# A Helical Minibinder on a Halobacterial Output Domain: A Study in Mutations

The target is a Halobacterial output domain-containing protein from Halobacteria; the sequence shown may be one domain of it.

Target sequence: MTTDETPVHHGTLPEPTNLRDTLERAGIEHLDVDEERIVVIYQQAILMVTATDGQVTATQELEIELWEAAPHSTASDPESVLTSFTDELAAATGTPR

The starting design is a 93-residue minibinder.

Starting binder sequence: SRRREELLRIMLRLIDKLIEIIENGEKIDKELIKYIIYSIVNKFVRAVGPEYSEELVEELKDYFEEKVDEAESYEDMAEVLKELKKVIEEFLQ

This is the structural model for those sequences.
């Protein structure tokens, strides 16, 4: 049975992307876990980002799970944080809008 | 339980990575390390809660949160991480 309390967002980038380089370029704090996963600190939330079609150095398809919501002083909608992160990441992929 | 085991093993990999960063002398913000440790503790407690009493779960949480709060040096934080790793590994056994 699936749980509805743990939001997972599926993101597609406009082109195959070095996610690590993109996060660095965007100034988004992150820690490499392994070849397929990066922990990201975004708006005081902790996100687990998984490259589902390759490695973090060359991926176009991501799963983004909210591991920890921002602290109480900045409570926010989990889905909006995930969407905001995905949009910012896509903008940083070298195709600015 | 299979999902839980996978989650706990990802936590162990993250803990190992943080210990490695500290031991290699890489500069990472101490408050960021503490925040990640808090997050791992909270997620671990939620994952194992069905197996433990509410009282034990709260004691584990309070214990580690206090250890993180008291940690001042990178070495202190590495000690907390190693202790947390041990608890998670024991649960997996």
């Amino acid at each position: 049975m699936t749980t509805d309390e743990t939001p997972v967002h599926h993101g597609t980038l406009p082109e195959p992307t070095n996610l690590r380089d993109t996060l660095e370029r965007a100034g988004i704090e992150h820690l490499d876990v392994d070849e397929e996963r990066i922990v990201v600190i975004y708006q005081q939330a902790i996100l687990m980002v998984t490259a589902t079609d390759g490695q973090v150095t060359a991926t176009q398809e991501l799963e983004i799970e909210l591991w920890e919501a921002a602290p109480h002083s900045t409570a926010s909608d989990p889905e909006s944080v995930l969407t905001s992160f995905t949009d910012e990441l896509a903008a940083a992929t070298g195709t600015p809008r | 339980s299979r999902r839980r085991e996978e989650l706990l093993r990802i936590m162990l990999r993250l803990i190992d990575k943080l210990i490695e960063i500290i031991e290699n002398g890489e500069k990472i913000d101490k408050e960021l390390i503490k925040y990640i440790i808090y997050s791992i503790v909270n997620k671990f407690v939620r994952a194992v809660g069905p197996e433990y009493s509410e009282e034990l779960v709260e004691e584990l949480k309070d214990y580690f949160e206090e250890k993180v709060d008291e940690a001042e040096s990178y070495e202190d934080m590495a000690e907390v991480l190693k202790e947390l790793k041990k608890v998670i590994e024991e649960f997996l056994q």

Every structure and every effect on binding described here comes from a prediction model, not from a laboratory test. The model does not settle the starting design into a dependable position on the target, so its contacts cannot be described. Each trial below is compared with the incumbent, the best design so far.

1. Trial 1 is Ile40Thr, in helix 2 of the binder. The mutation appears beneficial to predicted binding, and it is carried forward. Ile40 has no reliable contacts to compare, because the starting pose is uncertain. Thr40 only grazes the target's Trp67, so the contacts do not explain the gain.

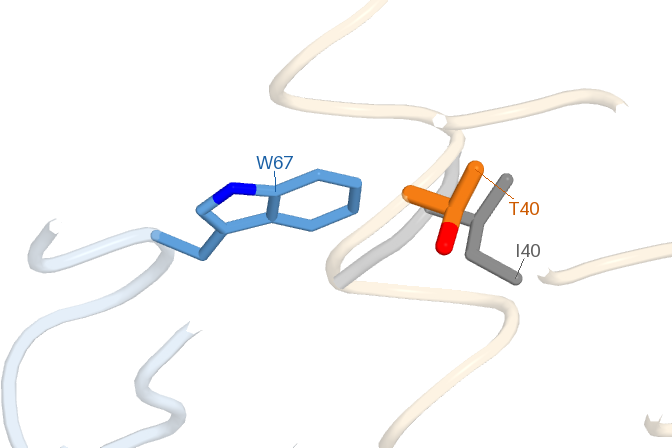
Close-up of Ile40Thr beside the target's Trp67, with the old side chain in gray, the new one in orange and the target residue in blue. These views use one predicted model apiece and draw its polar contacts as dashes; some don't hold up in repeat predictions, and the text doesn't count them.

2. Trial 2 is Leu32Glu, also in helix 2. The binder bearing Leu32Glu is predicted to stick to the target worse than the incumbent, which stays in place. Leu32 lies against the target's Ile41, a greasy partner for a greasy side chain. With Glu32 the model no longer finds a dependable pose. A likely reason is that a charged side chain suits Ile41 poorly.

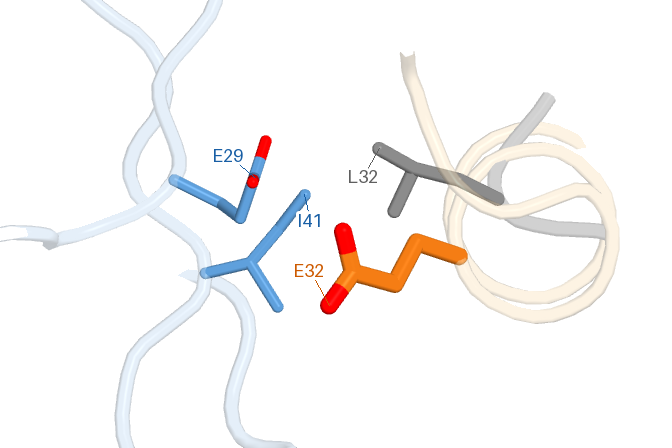
Close-up of Leu32Glu, with the target's Glu29 and Ile41.

3. Trial 3 is Leu7Lys, in helix 1. Leu7Lys — predicted call: better, and it joins the incumbent. Leu7 rests against the target's Trp67, whereas Lys7 forms a salt bridge with the target's Glu65. The inference is simple: a positive charge finds a negative partner here, which leucine cannot use.

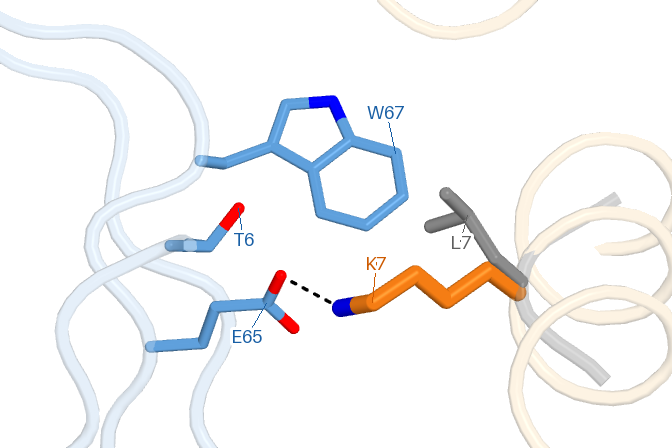
Close-up of Leu7Lys, with the target's Thr6, Glu65 and Trp67.

4. Trial 4 is Leu14His/Ser39Ala/Arg46Val. For the binder in complex with the target, this variant is predicted to be a strongly affinity-reducing change, and the incumbent stays. Leu14, in helix 1, lightly touches the target's Val33 and Val39. In helix 2, Ser39 hydrogen-bonds to Glu68 and Arg46 pairs with Asp4. The variant has no reliable pose. Histidine's polarity beside two valines may contribute, but the three mutations cannot be separated.

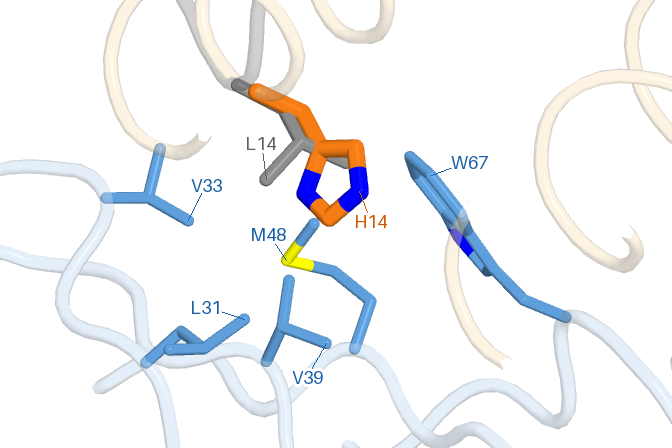
Close-up of Leu14His, with the target's Leu31, Val33, Val39, Met48 and Trp67.

5. Trial 5 is Arg13Tyr/Lys17Arg/Leu18Tyr, all in helix 1. According to the prediction, this set makes the binder much worse at holding the target, and it is dropped. In the incumbent, Arg13 forms a salt bridge with the target's Asp34, though it also sits near the like-charged Arg37. Lys17 lies against Asp32, and Leu18 skims Leu31. The variant's placement is uncertain. Loss of the positive charge facing Asp34 is a plausible cause, since tyrosine cannot replace it.

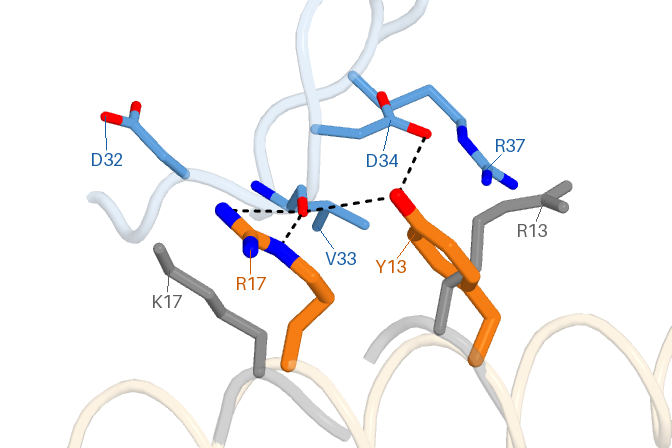
Close-up of Arg13Tyr and Lys17Arg, with the target's Asp32, Val33, Asp34 and Arg37.

6. Trial 6 is Ile10Met/Ile21Gly/Lys43Arg. The set greatly weakens predicted binding to the target, and the incumbent stands. In helix 1, Ile10 covers the target's Arg37, Met48 and Trp67, while Ile21 brushes Leu31. In helix 2, Lys43 pairs with Glu65, hydrogen-bonds to Thr6 and to the backbone of Trp67, and rests on Trp67. No trustworthy pose survives. Glycine, having no side chain to offer Leu31, may be part of the reason.

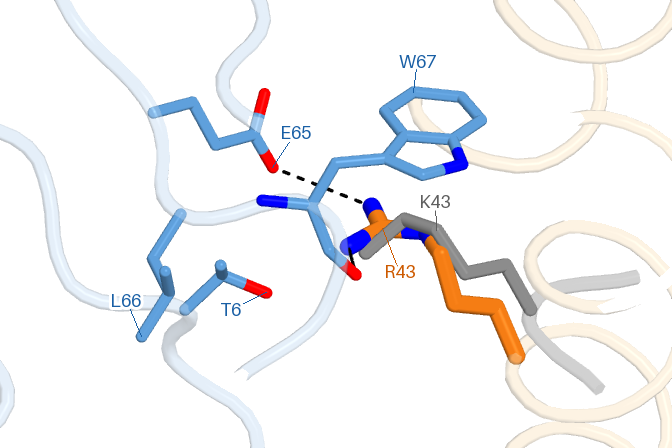
Close-up of Lys43Arg, with the target's Thr6, Glu65, Leu66 and Trp67.

7. Trial 7 is Lys17Gln/Lys43Gln/Arg46Lys. The combination appears beneficial to predicted binding and becomes part of the incumbent. Gln17 touches the target's Asp32 more lightly than Lys17 did. Gln43 gives up Thr6 and the salt bridge with Glu65, but keeps its packing on Trp67 and its hydrogen bond to that residue's backbone. Lys46 loses the pairing with Asp4. Elsewhere, Leu14 settles against Val33, and Asn42 replaces Ser39 as the hydrogen-bonding partner of Glu68. These mixed changes do not clearly explain the gain.

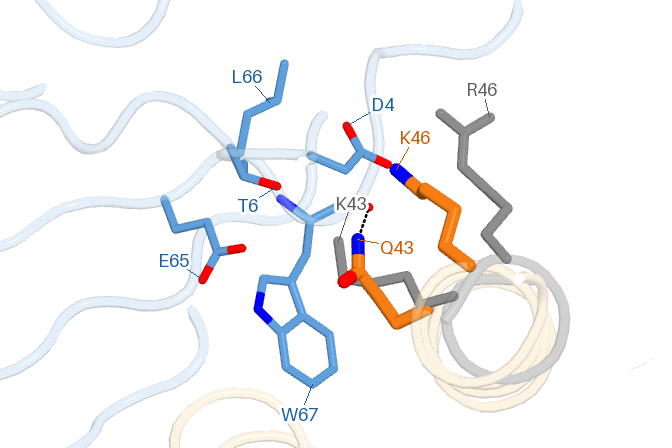
Close-up of Lys43Gln and Arg46Lys, with the target's Asp4, Thr6, Glu65, Leu66 and Trp67.

8. Trial 8 is Arg3Lys/Gln17Asn/Tyr35Thr. The binder bearing these mutations is predicted to stick to the target far worse than the incumbent, which is kept. Residue 3 has no lasting contact either way. Asn17 gains hydrogen bonds to the backbone of the target's Asp32 and Val33. In helix 2, Tyr35 hydrogen-bonds to the backbone of Gln44 and covers Gln44, Ile46 and Glu68; Thr35 keeps only Ile46. Leu18 gains Leu31, but Leu32 leaves Glu29 and Leu14 leaves Val33. That last loss of greasy contact may matter.

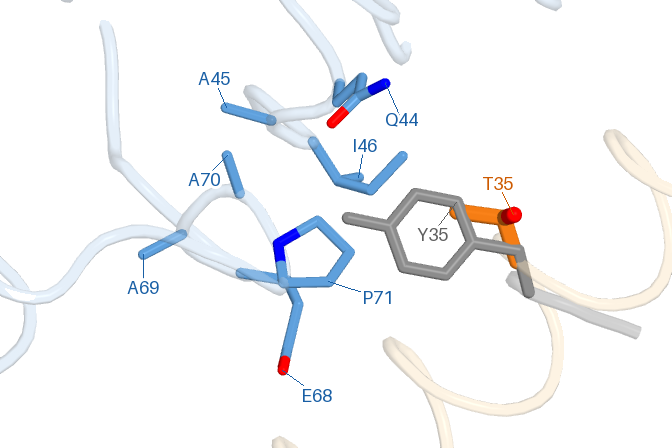
Close-up of Tyr35Thr, with the target's Gln44, Ile46, Glu68 and neighboring residues.

9. Trial 9 is Ile10Gly/Leu14Val/Ser39Ile. Ile10Gly/Leu14Val/Ser39Ile — predicted call: much worse, so nothing is carried forward. Ile10 had covered the target's Arg37 and Met48, Leu14 had rested on Val33 and Val39, and Ser39 had sat against Glu68. The model now gives no firm placement. Glycine removes Ile10's side chain altogether, a probable contributor, though not an isolated one.

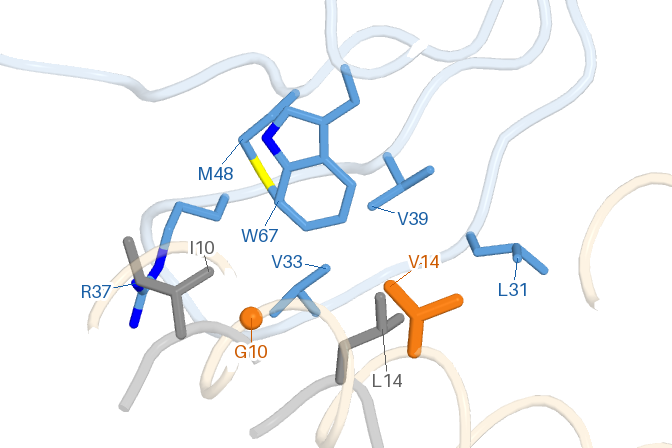
Close-up of Leu14Val and Ile10Gly, with the target's Leu31, Val33, Arg37, Val39, Met48 and Trp67.

10. Trial 10 is Glu6Tyr/Arg13Met/Gln43Phe. For the binder in complex with the target, this variant is predicted to be an affinity-reducing change, and the incumbent remains. Glu6, in helix 1, trades its salt bridge with the target's Arg37 for a hydrogen bond, plus packing on Trp67. Met13 leaves Asp34 for Val33. Phe43 covers Trp67 and Glu68 but loses the bond to Trp67's backbone. Lys7 also loses Glu65, and Ile10 moves from Arg37 and Met48 to Val33. The added greasy surface perhaps fails to repay the lost charge pairs.

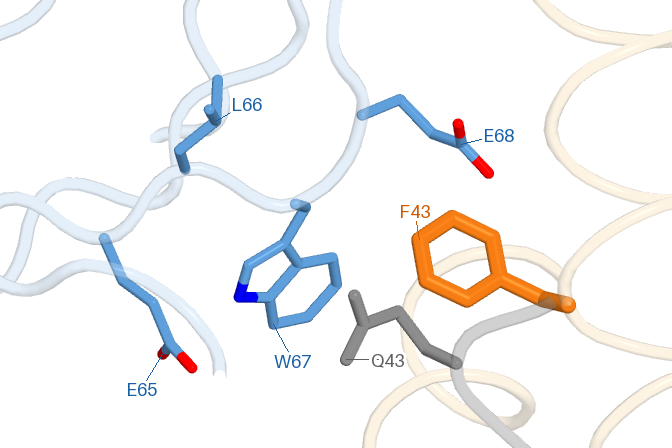
Close-up of Gln43Phe, with the target's Glu65, Leu66, Trp67 and Glu68.

11. Trial 11 is Gln17Glu/Leu32Ile/Tyr35Ile. According to the prediction, the set makes the binder worse at holding the target, and it is set aside. Ile32 keeps Leu32's contacts with the target's Glu29 and Ile41. Ile35 retains Ile46 but not Gln44 or Glu68. Arg4 gains a salt bridge with Asp4, while Glu6 loses Arg37 and Gln43 swaps its packing on Trp67 for a hydrogen bond to Glu68. Glu17 grazes Leu31 and Asp32; its negative charge near Asp32 may be unfavorable.

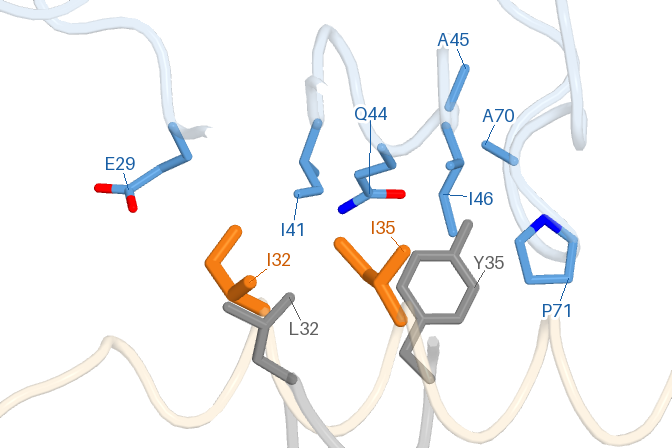
Close-up of Tyr35Ile and Leu32Ile, with the target's Glu29, Ile41, Gln44, Ile46 and neighboring residues.

12. Trial 12 is Asn42Ser, in helix 2. Asn42Ser weakens predicted binding to the target, so Asn42 stays. Asn42 hydrogen-bonds to the target's Glu68; Ser42 holds no lasting contact, probably because it is shorter. Ser39 picks up a hydrogen bond to Glu68, and Leu14 shifts from Val33 to Leu31, yet these changes do not make up the difference.

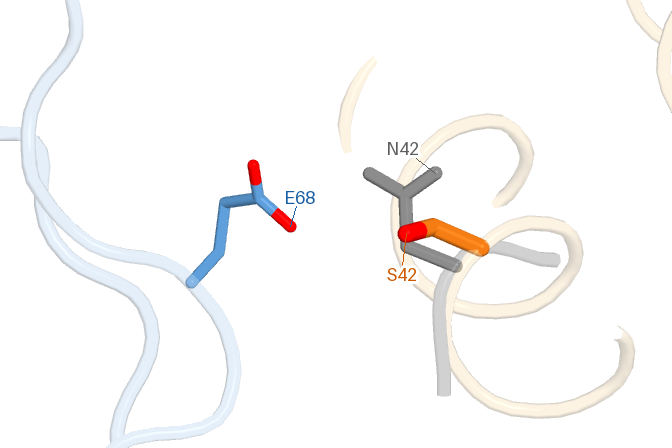
Close-up of Asn42Ser, with the target's Glu68.

13. Trial 13 is Leu14Glu/Ile36Val/Ser39Leu. The set appears strongly detrimental to predicted binding, and the incumbent is unchanged. Leu14 rests on the target's Val33 and Val39, Ile36 in helix 2 skims Leu31 and Ile46, and Ser39 sits against Glu68. The variant's pose is unreliable. A charged Glu14 facing two valines is a likely liability, though its share cannot be isolated.

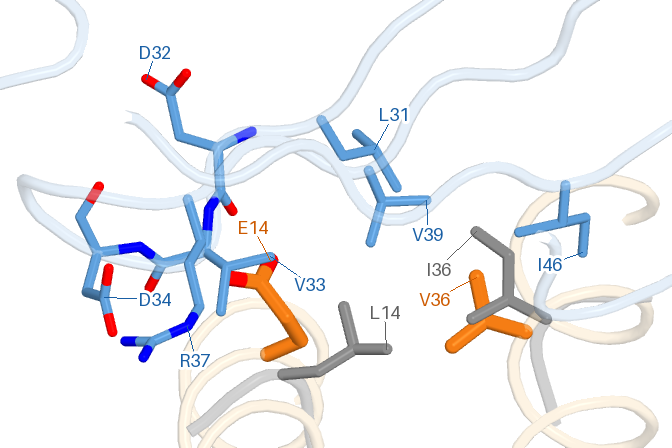
Close-up of Leu14Glu and Ile36Val laid onto the earlier design's pose, with the target's Leu31, Val33, Val39, Ile46 and neighboring residues.

14. Trial 14 is Lys7Glu/Arg13Tyr/Tyr35Glu. The binder bearing these mutations is predicted to stick to the target far worse than the incumbent, which holds its place. Lys7 pairs with the target's Glu65 and lies on Trp67, Arg13 pairs with Asp34, and Tyr35 contacts Gln44, Ile46 and Glu68. No secure pose remains. Charge offers a reasonable explanation: Glu7 would face Glu65 with the same sign, and Tyr13 cannot pair with Asp34.

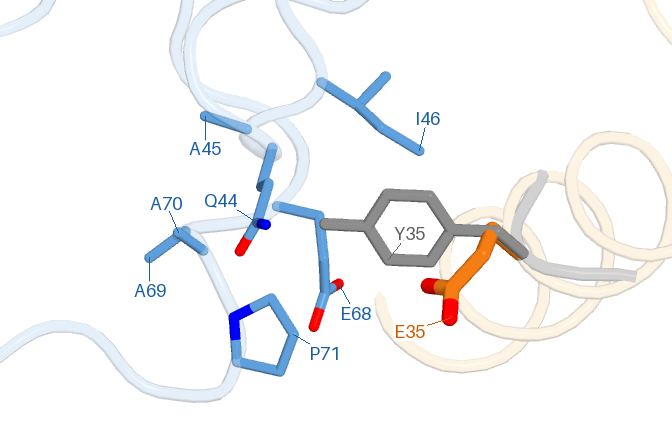
Close-up of Tyr35Glu laid onto the earlier design's pose, with the target's Gln44, Ile46, Glu68 and neighboring residues.

15. Trial 15 is Arg3Tyr/Leu32Arg/Tyr35Phe. Arg3Tyr/Leu32Arg/Tyr35Phe — predicted call: worse, and the incumbent continues. Residue 3 again has no lasting contact. Arg32 keeps the target's Glu29 and Ile41 and adds a salt bridge with Glu29. Phe35 preserves Tyr35's packing but not its hydrogen bond to Gln44's backbone. Met11, in helix 1, comes away from Trp67. The contacts do not settle the cause; the new salt bridge is evidently not enough.

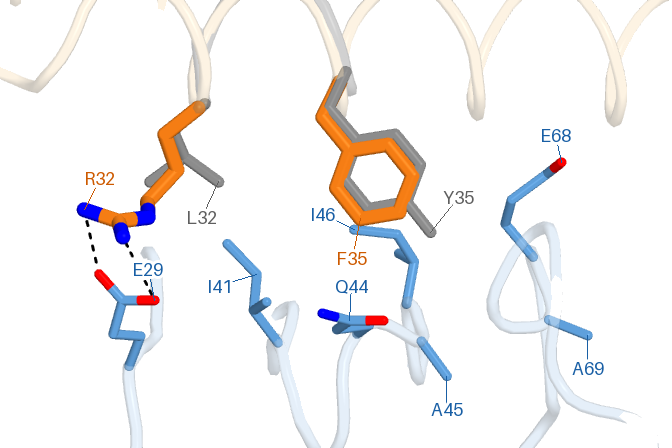
Close-up of Tyr35Phe and Leu32Arg, with the target's Glu29, Ile41, Gln44, Ile46, Glu68 and neighboring residues.

16. Trial 16 is Leu14Phe/Leu32Gln/Ile36Tyr. For the binder in complex with the target, this variant is predicted to be a strongly affinity-reducing change, and it is not kept. Phe14 retains the target's Val39 but loses Val33, perhaps because the larger ring fits less well. Gln32 just reaches Glu29 and gives up Ile41. Tyr36 makes fuller contact with Leu31 and Ile41, without rescuing the set.

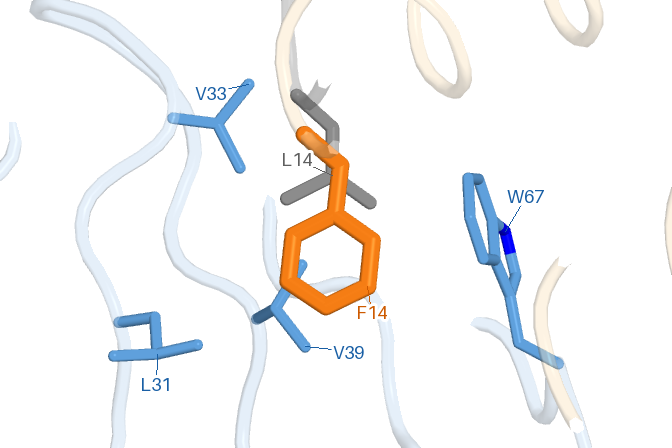
Close-up of Leu14Phe, with the target's Leu31, Val33, Val39 and Trp67.

17. Trial 17 is Leu32Ser/Tyr35Ala/Ser39Ala, all in helix 2. According to the prediction, the set makes the binder far better at holding the target, and it is carried forward. Ser32 exchanges packing on the target's Glu29 and Ile41 for a hydrogen bond to Glu29. Ala35 keeps only Ile46, while Ala39 touches Ile46, Trp67 and Glu68. Leu18 and Ile21 now rest on Leu31, and Gln43 hydrogen-bonds to Thr6, though Ile10 leaves Met48. Smaller side chains may suit this surface better, but the three mutations are not separated.

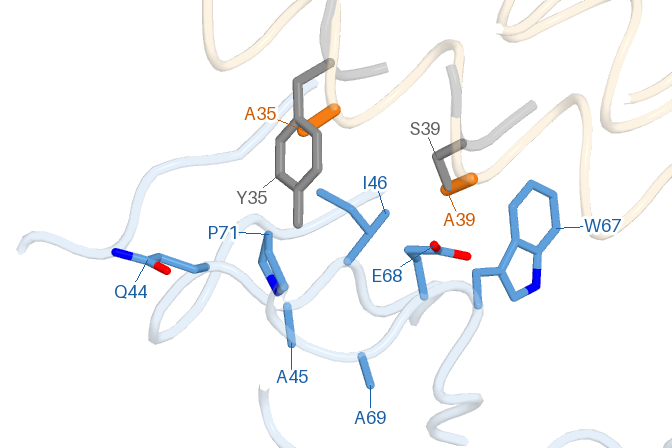
Close-up of Tyr35Ala and Ser39Ala, with the target's Gln44, Ile46, Trp67, Glu68 and neighboring residues.

The design from Trial 17 is the overall best, predicted to bind far better than the start. It carries Leu7Lys, Lys17Gln, Leu32Ser, Tyr35Ala, Ser39Ala, Ile40Thr, Lys43Gln and Arg46Lys.

Final binder sequence: SRRREEKLRIMLRLIDQLIEIIENGEKIDKESIKAIIYATVNQFVKAVGPEYSEELVEELKDYFEEKVDEAESYEDMAEVLKELKKVIEEFLQ

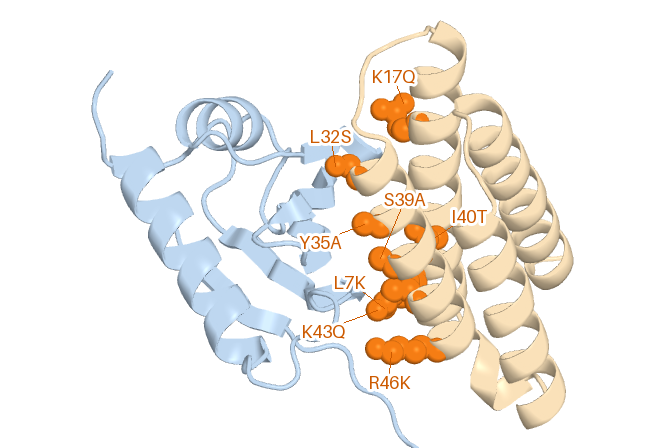
The whole final complex, with the target in pale blue, the binder in pale orange and the side chains that differ from the start as orange spheres.

What does this target want from a binder? The predictions favor a greasy strip on helix 1: Leu14 against Val33 and Val39, with Leu18 and Ile21 on Leu31. Histidine, valine, glutamate and phenylalanine at position 14 all fall in much weaker sets, though never alone. Around that strip, charge should be matched: Arg13 to Asp34, Glu6 to Arg37, and a positive residue at position 7, near Glu65 and Trp67. Leu7Lys helps by itself.

On helix 2, the predictions favor Asn42 for Glu68, as its single mutation shows, and Gln43 for Trp67 and its backbone. Positions 35 and 39 do best as alanine within the final set, although Ser39Ala also appears in a losing one. Position 32 tolerates serine there, while glutamate alone is harmful. What to avoid is negative charge near Glu65 or the valines, glycine at positions 10 and 21, and the assumption that one more salt bridge or a larger side chain must help.